# Designing a minibinder for a DUF3658 protein

A methionine projects from a helix of our target, a DUF3658 domain-containing protein from Pseudomonadota. Its neighbors on the helix are largely nonpolar, while the nearby loops are rich in charged residues.

Target sequence: MDEDELPDPDPTPEQMRAFQALSPADIAEMDRRLLSHASTRFRKVAYVVGMSMMEKDDRFKGIFDIFFARRVAELVKAGRLESQGDLRRMRYSEVRLPEK

Starting minibinder, 89 residues: MRVLLILKRKSDGRILNVVVERDEDGNDTVLLAYAFDKNGTPNKVTPEEAEKMIREGEYELLAELPYPEGRPLDDRVANLFKVMRAAFQ

In silico complex, binder last:
Amino acid sequence: MDEDELPDPDPTPEQMRAFQALSPADIAEMDRRLLSHASTRFRKVAYVVGMSMMEKDDRFKGIFDIFFARRVAELVKAGRLESQGDLRRMRYSEVRLPEK
Amino acid sequence: MRVLLILKRKSDGRILNVVVERDEDGNDTVLLAYAFDKNGTPNKVTPEEAEKMIREGEYELLAELPYPEGRPLDDRVANLFKVMRAAFQ
């Protein structure tokens, strides 16, 4: 089966435990990173997530991509990002900063 | 210093993600590599096989990114590499 055609997989129990250990400050930092890699032009969610995961420090070492993608969806719900495409598939969705 | 190279084979478009150690003379030594099949599944390849693939194939460089020294060089990076392939292809 072509992995690109499947929705992003659900986290394992181990992945959930690592995410659940994050503090509110960690969540705010995830959001800051995601917003910092967005612009007013649409960019792939996978790009924004990948660049956020590639930042220098080890702060989110055990935190899988699905959690960053879920924060993207939360930022869209909050109006901090605009989206197009299917946010359950980070390769086939895009986000941008609102212009105002 | 370590660098992540995201390479696309011109003949079939398949992605090869490679972490290299770049010395002061600009010579790259492969430390870790994942080749993606046509379905997007990452498969670890040895550094020696990756060097052979790069030497014998024609690859387009899609991205060259710093690879932080504290980041793993083992199978735990497969998720990150899947995301990085998705980001640039």
């Amino acid at each position: 089966m072509d992995e690109d055609e499947l929705p992003d997989p659900d986290p394992t129990p181990e992945q959930m435990r690592a995410f659940q250990a994050l503090s509110p400050a960690d969540i705010a930092e995830m959001d800051r990173r995601l917003l910092s890699h967005a612009s007013t032009r649409f960019r792939k969610v996978a790009y924004v997530v990948g660049m956020s995961m590639m930042e220098k420090d080890d702060r989110f070492k055990g935190i899988f991509d699905i959690f960053f993608a879920r924060r993207v969806a939360e930022l869209v719900k909050a109006g901090r990002l605009e989206s197009q495409g299917d946010l359950r598939r980070m390769r086939y969705s895009e986000v941008r900063l609102p212009e105002k | 210093m370590r660098v992540l190279l995201i390479l696309k084979r011109k003949s079939d478009g398949r992605i090869l993600n490679v972490v290299v150690e770049r010395d002061e003379d600009g010579n790259d030594t492969v430390l870790l590599a994942y080749a993606f099949d046509k379905n997007g599944t990452p498969n670890k390849v040895t550094p020696e096989e990756a060097e052979k693939m790069i030497r014998e194939g024609e690859y387009e460089l899609l991205a060259e990114l710093p690879y932080p020294e504290g980041r793993p060089l083992d199978d735990r990076v497969a998720n990150l590499f899947k995301v990085m392939r998705a980001a640039f292809q």

That methionine is the target's Met54. At the start, the binder reaches it with Leu4 from a strand, Arg71 from a loop, and Leu80 and Met84 from its second helix. Each trial makes one replacement in the parent, meaning the best design so far. None of these binders has been made or tested, so all structures and binding effects are predictions.

Trial 1. R71F replaces the binder's loop arginine, which lies against the target's Met54 and hydrogen-bonds to the backbone of Met53 and Glu55. Relative to the parent, R71F is predicted to bind better, and it is carried forward. Phe71 touches the target's Met53, Met54 and Asp58. The binder's Leu65, Tyr67 and Pro68 also settle onto Met54, although Met84 leaves it. The gain may come from this repacking or from removing a positive charge near the target's lysines.

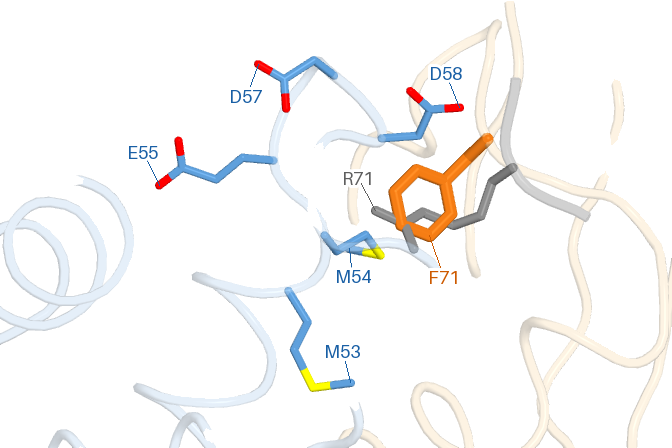
R71F with the old side chain in gray, the new one in orange, and target Met53, Met54, Glu55, Asp57 and Asp58 in blue. Dashes in these pictures mark polar contacts in a single prediction; the text goes by what most predictions agree on, which may be fewer bonds.

Trial 2. G40D adds an acid to the binder's fourth strand, where glycine only grazes the target's Glu3. Under G40D, predicted affinity goes down, so the parent stays. Asp40 sits near the target's Asp4, which loses its salt bridge to the binder's Arg85. Repulsion from the target's acidic N-terminus is the likely cause.

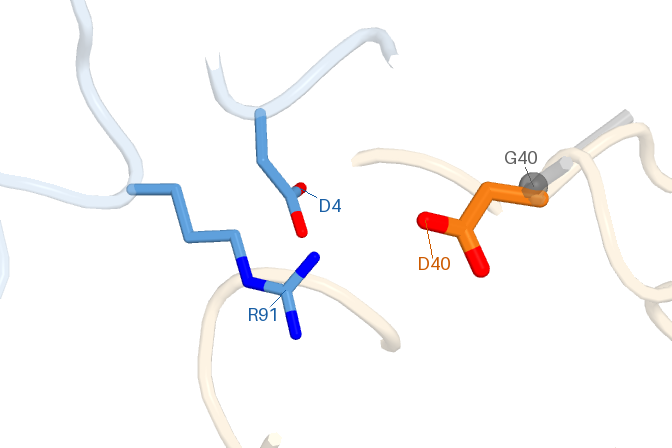
G40D shown with target Asp4 and Arg91.

Trial 3. Q89N shortens the binder's last residue, which just brushes the target's Lys44 and Arg91. With Q89N on the binder, computed binding is up, and this becomes the parent. Asn89 makes a backbone hydrogen bond with Arg91, and the binder's Met84 now rests on the target's Met51 and Met54. The shorter amide may help the end of the helix seat more closely.

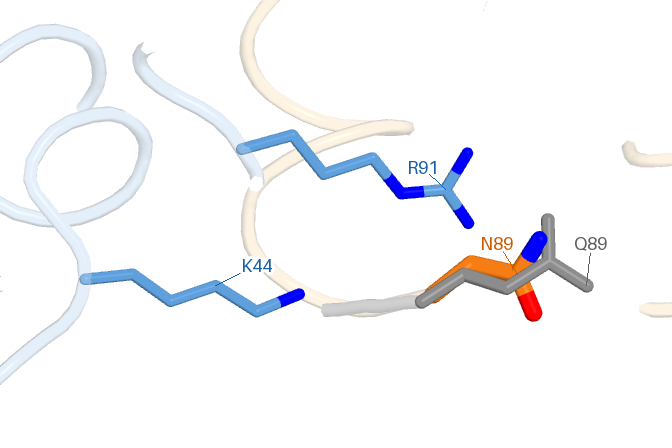
Q89N shown with target Lys44 and Arg91.

Trial 4. T41Q lengthens a residue on the binder's fourth strand that has no consistent contact with the target. Compared with the parent, T41Q is expected to bind about the same, and it is not kept. Gln41 does form a hydrogen bond to the target's Glu3, but that bond may do little more than replace bonds to water.

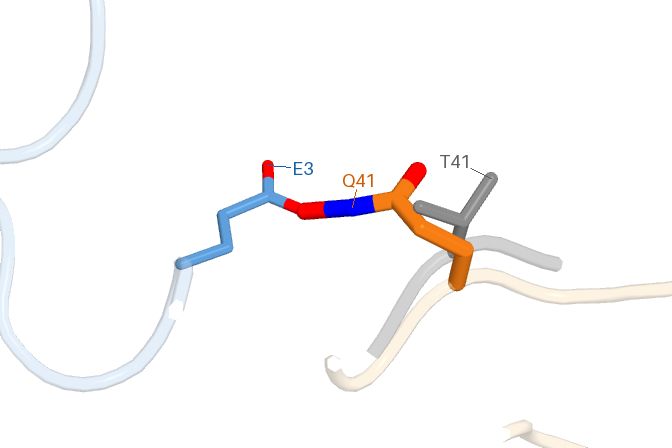
T41Q shown with target Glu3.

Trial 5. F71E puts an acid in place of the binder's loop phenylalanine, which in this parent touches the target's Met53, Met54 and Lys61. Under F71E, modelled affinity holds roughly steady, and Phe71 stays. Glu71 still leans on Met54, though the binder's Leu4 and Tyr67 lose that contact and Pro72 parts from Lys61. The ring seems dispensable, which suggests that the gain in trial 1 owes much to removing arginine.

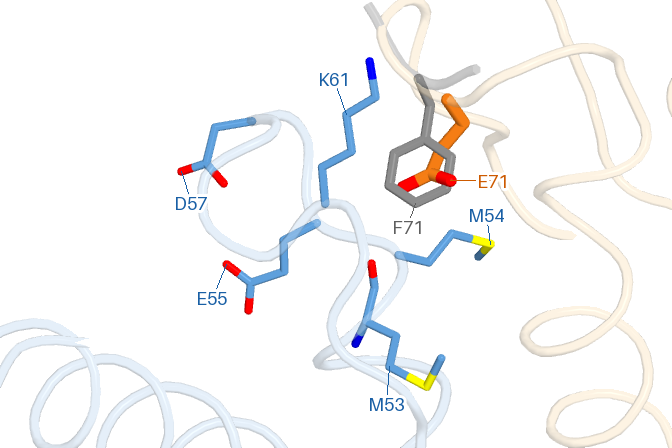
F71E shown with target Met53, Met54, Glu55, Asp57 and Lys61.

Trial 6. L4I moves the branch point of a side chain on the binder's first strand that rests against the target's Met54. With L4I, expected binding is down against the parent, so leucine remains. Ile4 hardly reaches Met54, and the binder's Tyr67 and Phe71 lose touch with it. Branching next to the backbone may disturb this cluster, although similar losses in trial 5 carry no clear cost.

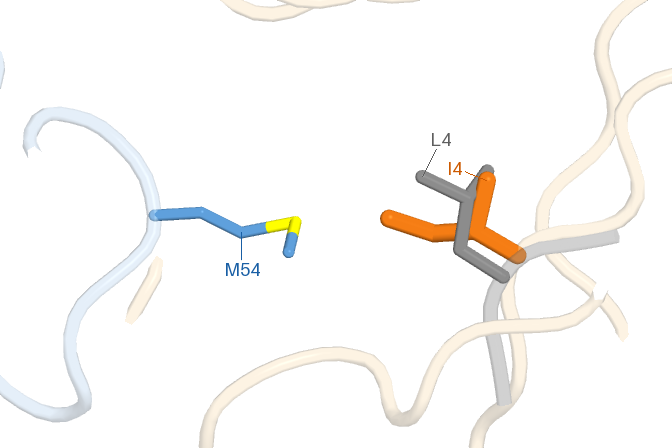
L4I shown with target Met54.

Trial 7. R85Q neutralizes an arginine on the binder's second helix that forms a salt bridge with the target's Asp4 but also sits near its positive Arg91. Relative to the parent, R85Q is predicted to bind worse, and it is dropped. Gln85 hydrogen-bonds to Arg91, but the salt bridge is gone. The binder's Asn89 also loses its bond to Arg91, and Met84 leaves the target's Met51 and Met54. The charge pair appears to be worth more than relief from the repulsion.

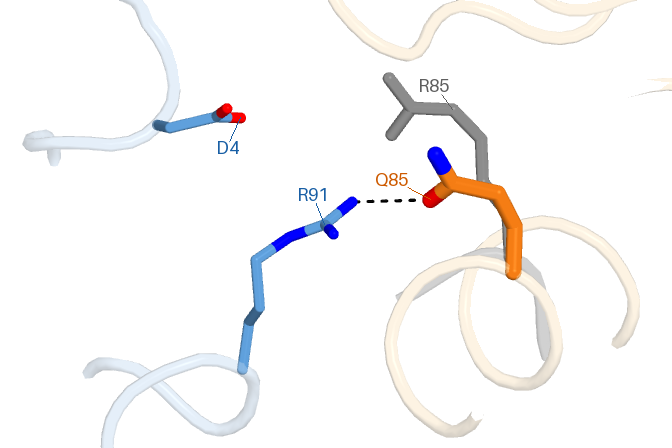
R85Q shown with target Asp4 and Arg91.

Trial 8. R76S trims another arginine on the binder's second helix, this one in glancing contact with the target's Lys61. Under R76S, predicted affinity goes up, and the replacement joins the parent. Ser76 fits against Lys61, which now forms a salt bridge with the binder's Asp74. Removing a bulky positive neighbor plausibly frees the lysine to pair with an acid that is already in place.

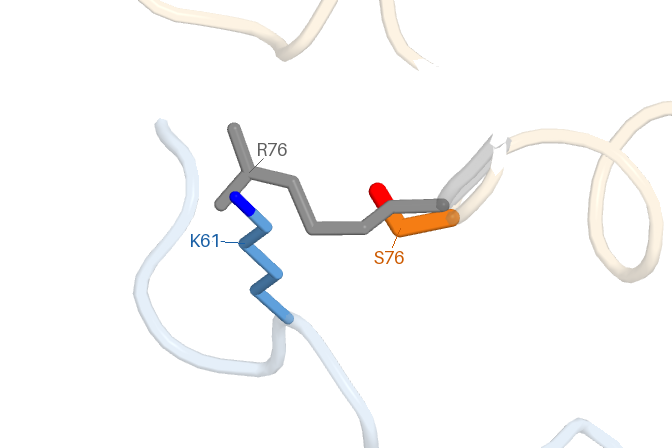
R76S shown with target Lys61.

Trial 9. A86Y puts a large ring on the binder's second helix, where alanine touches the target's Arg91 and makes a backbone hydrogen bond to Lys44. With A86Y on the binder, computed binding is sharply down, and Ala86 stays. Tyr86 keeps both interactions, but the binder's Met84 loses the target's Met51 and Met54, and Ala87 loses the target's Ala46. The extra bulk probably shifts the helix out of its close fit.

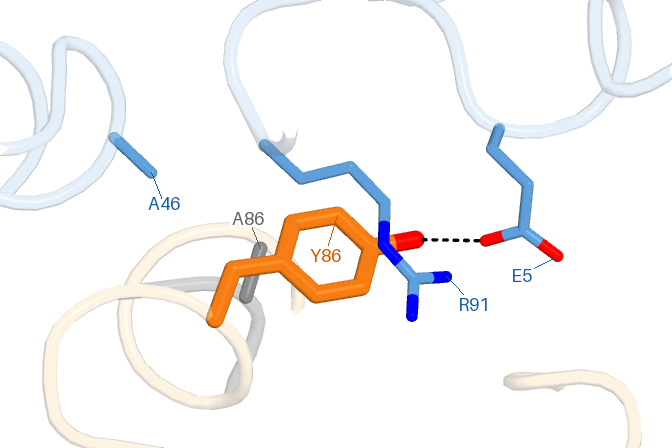
A86Y shown with target Glu5, Ala46 and Arg91.

Trial 10. Y67E swaps an aromatic residue in the binder's loop, lying against the target's Met54, for an acid. Relative to the parent, Y67E is expected to bind far worse, and it is discarded. The variant cannot be placed reliably on the target, so its contacts are unknown. One reasonable guess is that a carboxylate is poor cover for the nonpolar methionine at this position.

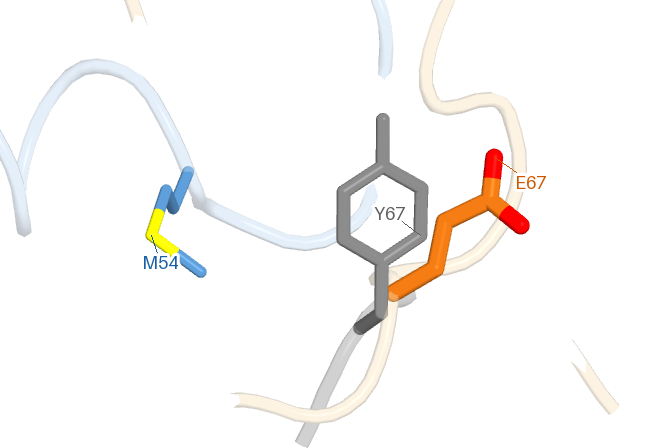
Y67E shown with target Met54.

Trial 11. F88V shrinks a residue at the end of the binder's second helix whose ring meets the target's Tyr47. Under F88V, modelled affinity falls, so Phe88 is retained. Val88 finds no lasting contact, and the binder's Val83 loses the target's Ala46, Val49 and Met90. A new backbone hydrogen bond between the binder's Ala87 and the target's Lys44 apparently cannot compensate. Valine is likely too short to anchor the helix on Tyr47.

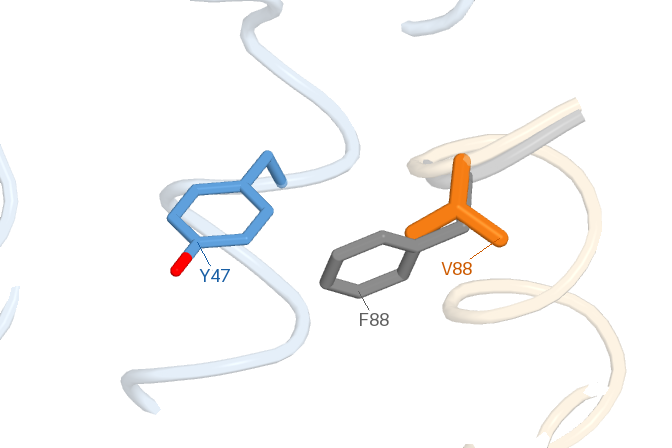
F88V shown with target Tyr47.

Trial 12. P68Y replaces a proline in the binder's loop that touches the target's Met54 and Lys56. With P68Y, expected binding is far below the parent's, and proline stays. No trustworthy bound arrangement emerges, so contacts cannot explain the drop. The loop may depend on proline's rigid backbone, or it may lack room for tyrosine.

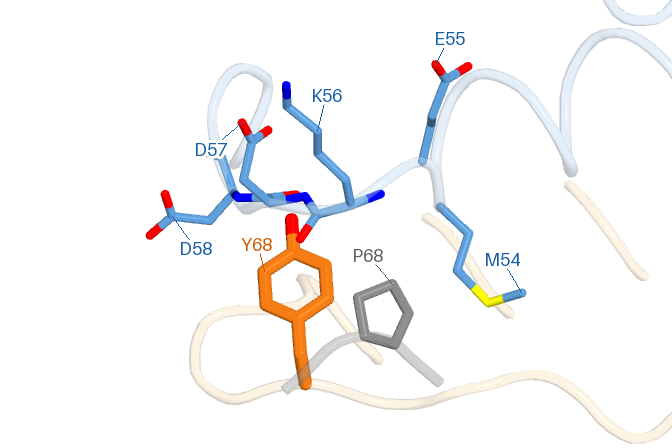
P68Y laid onto the parent's pose, with target Met54, Glu55, Lys56, Asp57 and Asp58.

Trial 13. M84L changes a residue on the binder's second helix that lies across the target's Gly50, Met51 and Met54. Compared with the parent, M84L is predicted to bind about as well, and the parent is unchanged. Leu84 covers Gly50 and Met54 but not Met51, and the binder's Leu4 slips off Met54. A nonpolar side chain of similar size seems to be enough here.

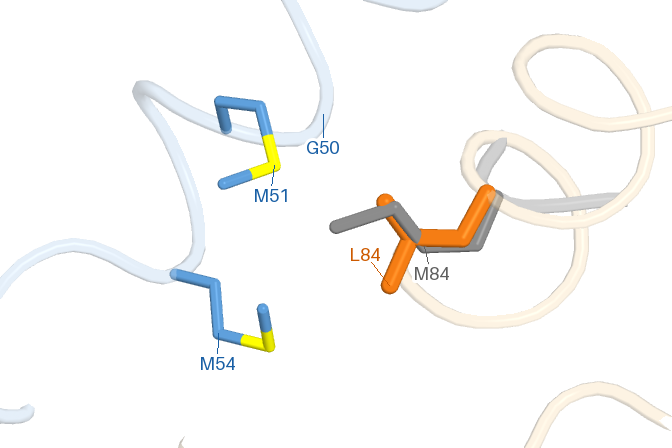
M84L shown with target Gly50, Met51 and Met54.

Trial 14. P68R puts a long, positive side chain where the binder's proline meets the target's Met54 and Lys56. Under P68R, predicted affinity goes down, and the replacement is left behind. Arg68 keeps only Lys56, while the binder's Tyr67, Phe71 and Met84 lose the target's Met54, Met53 and Met51, respectively. Charge repulsion may contribute, but losing proline's compact, rigid shape seems the better explanation for both results at this position.

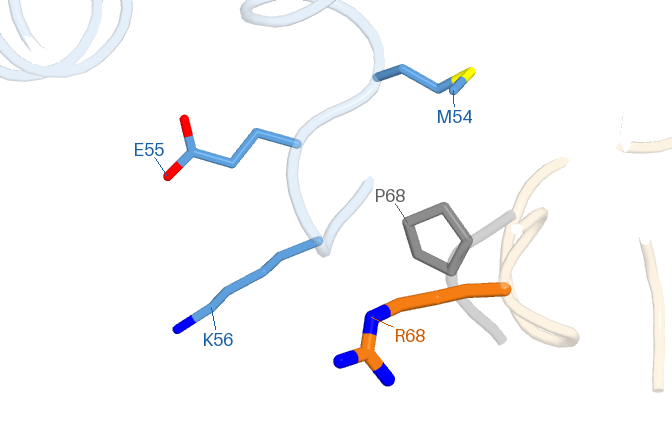
P68R shown with target Met54, Glu55 and Lys56.

Trial 15. Y67F removes the hydroxyl from the binder's loop tyrosine, which sits on the target's Met54. With Y67F on the binder, computed binding is about flat, and Tyr67 stays. Phe67 still touches Met54. Elsewhere, the binder's Val83 gains the target's Gly50, Leu4 loses Met54, and Phe71 loses Met53 and Asp57. Taken with Y67E, this suggests that the ring matters and the hydroxyl adds little.

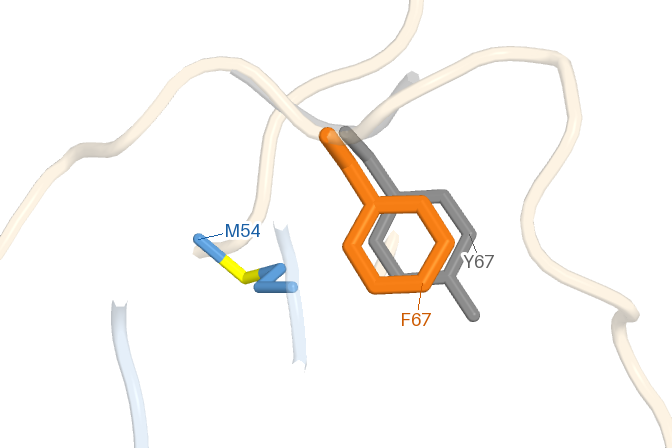
Y67F shown with target Met54.

Trial 16. D74A removes the acid in the binder's loop that pairs with the target's Lys61. Relative to the parent, D74A is predicted to bind worse, so Asp74 remains. Ala74 makes no stable contact, and the binder's Phe71 loses the target's Asp57, though Pro68 picks up Glu55. The missing salt bridge is the likeliest cause, in keeping with trial 8.

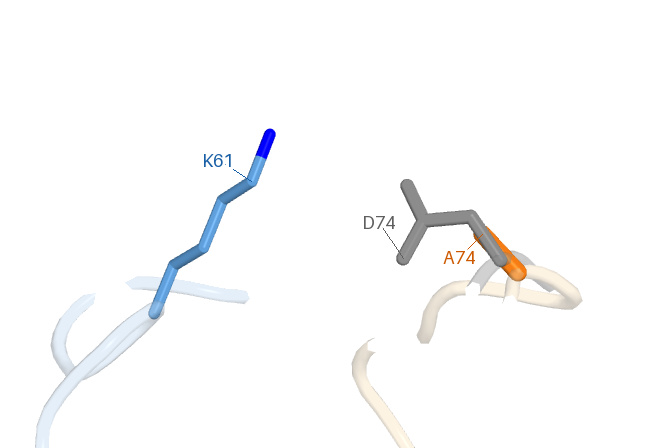
D74A shown with target Lys61.

The best design is the one from trial 8, carrying R71F, R76S and Q89N. It is predicted to bind far better than the starting design, and its interface is modelled with confidence.

Final sequence: MRVLLILKRKSDGRILNVVVERDEDGNDTVLLAYAFDKNGTPNKVTPEEAEKMIREGEYELLAELPYPEGFPLDDSVANLFKVMRAAFN

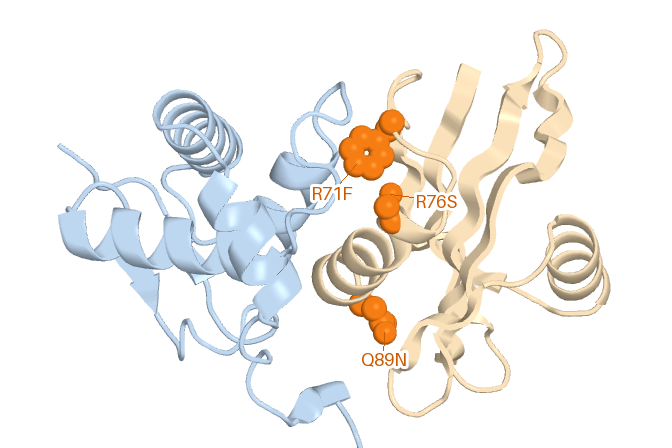
The final complex, with the target in pale blue, the binder in pale orange, and the side chains changed by R71F, R76S and Q89N as orange spheres.

For this target, the predictions favor nonpolar cover around Met54, supplied by the binder's Leu4, Leu65, Tyr67, Pro68, Leu80 and Met84. Among the residues tried, position 4 prefers leucine, 67 an aromatic ring and 68 proline, while 84 accepts methionine or leucine. At 71, phenylalanine outdoes arginine, and glutamate serves about as well as phenylalanine.

Along the binder's second helix, they favor a small residue at 86 and a ring at 88 to meet the target's Tyr47, followed by asparagine at 89. The binder's Asn79 hydrogen-bonds to the target's Asp65, and Val83 and Ala87 add nonpolar contact, though no trial varies them.

At the edges, they favor matched charges: the binder's Asp74 with the target's Lys61, with a small serine nearby at 76, and the binder's Arg85 with the target's Asp4. They argue against arginine beside Lys61, acids at binder positions 40 and 67, and large side chains at 68 and 86.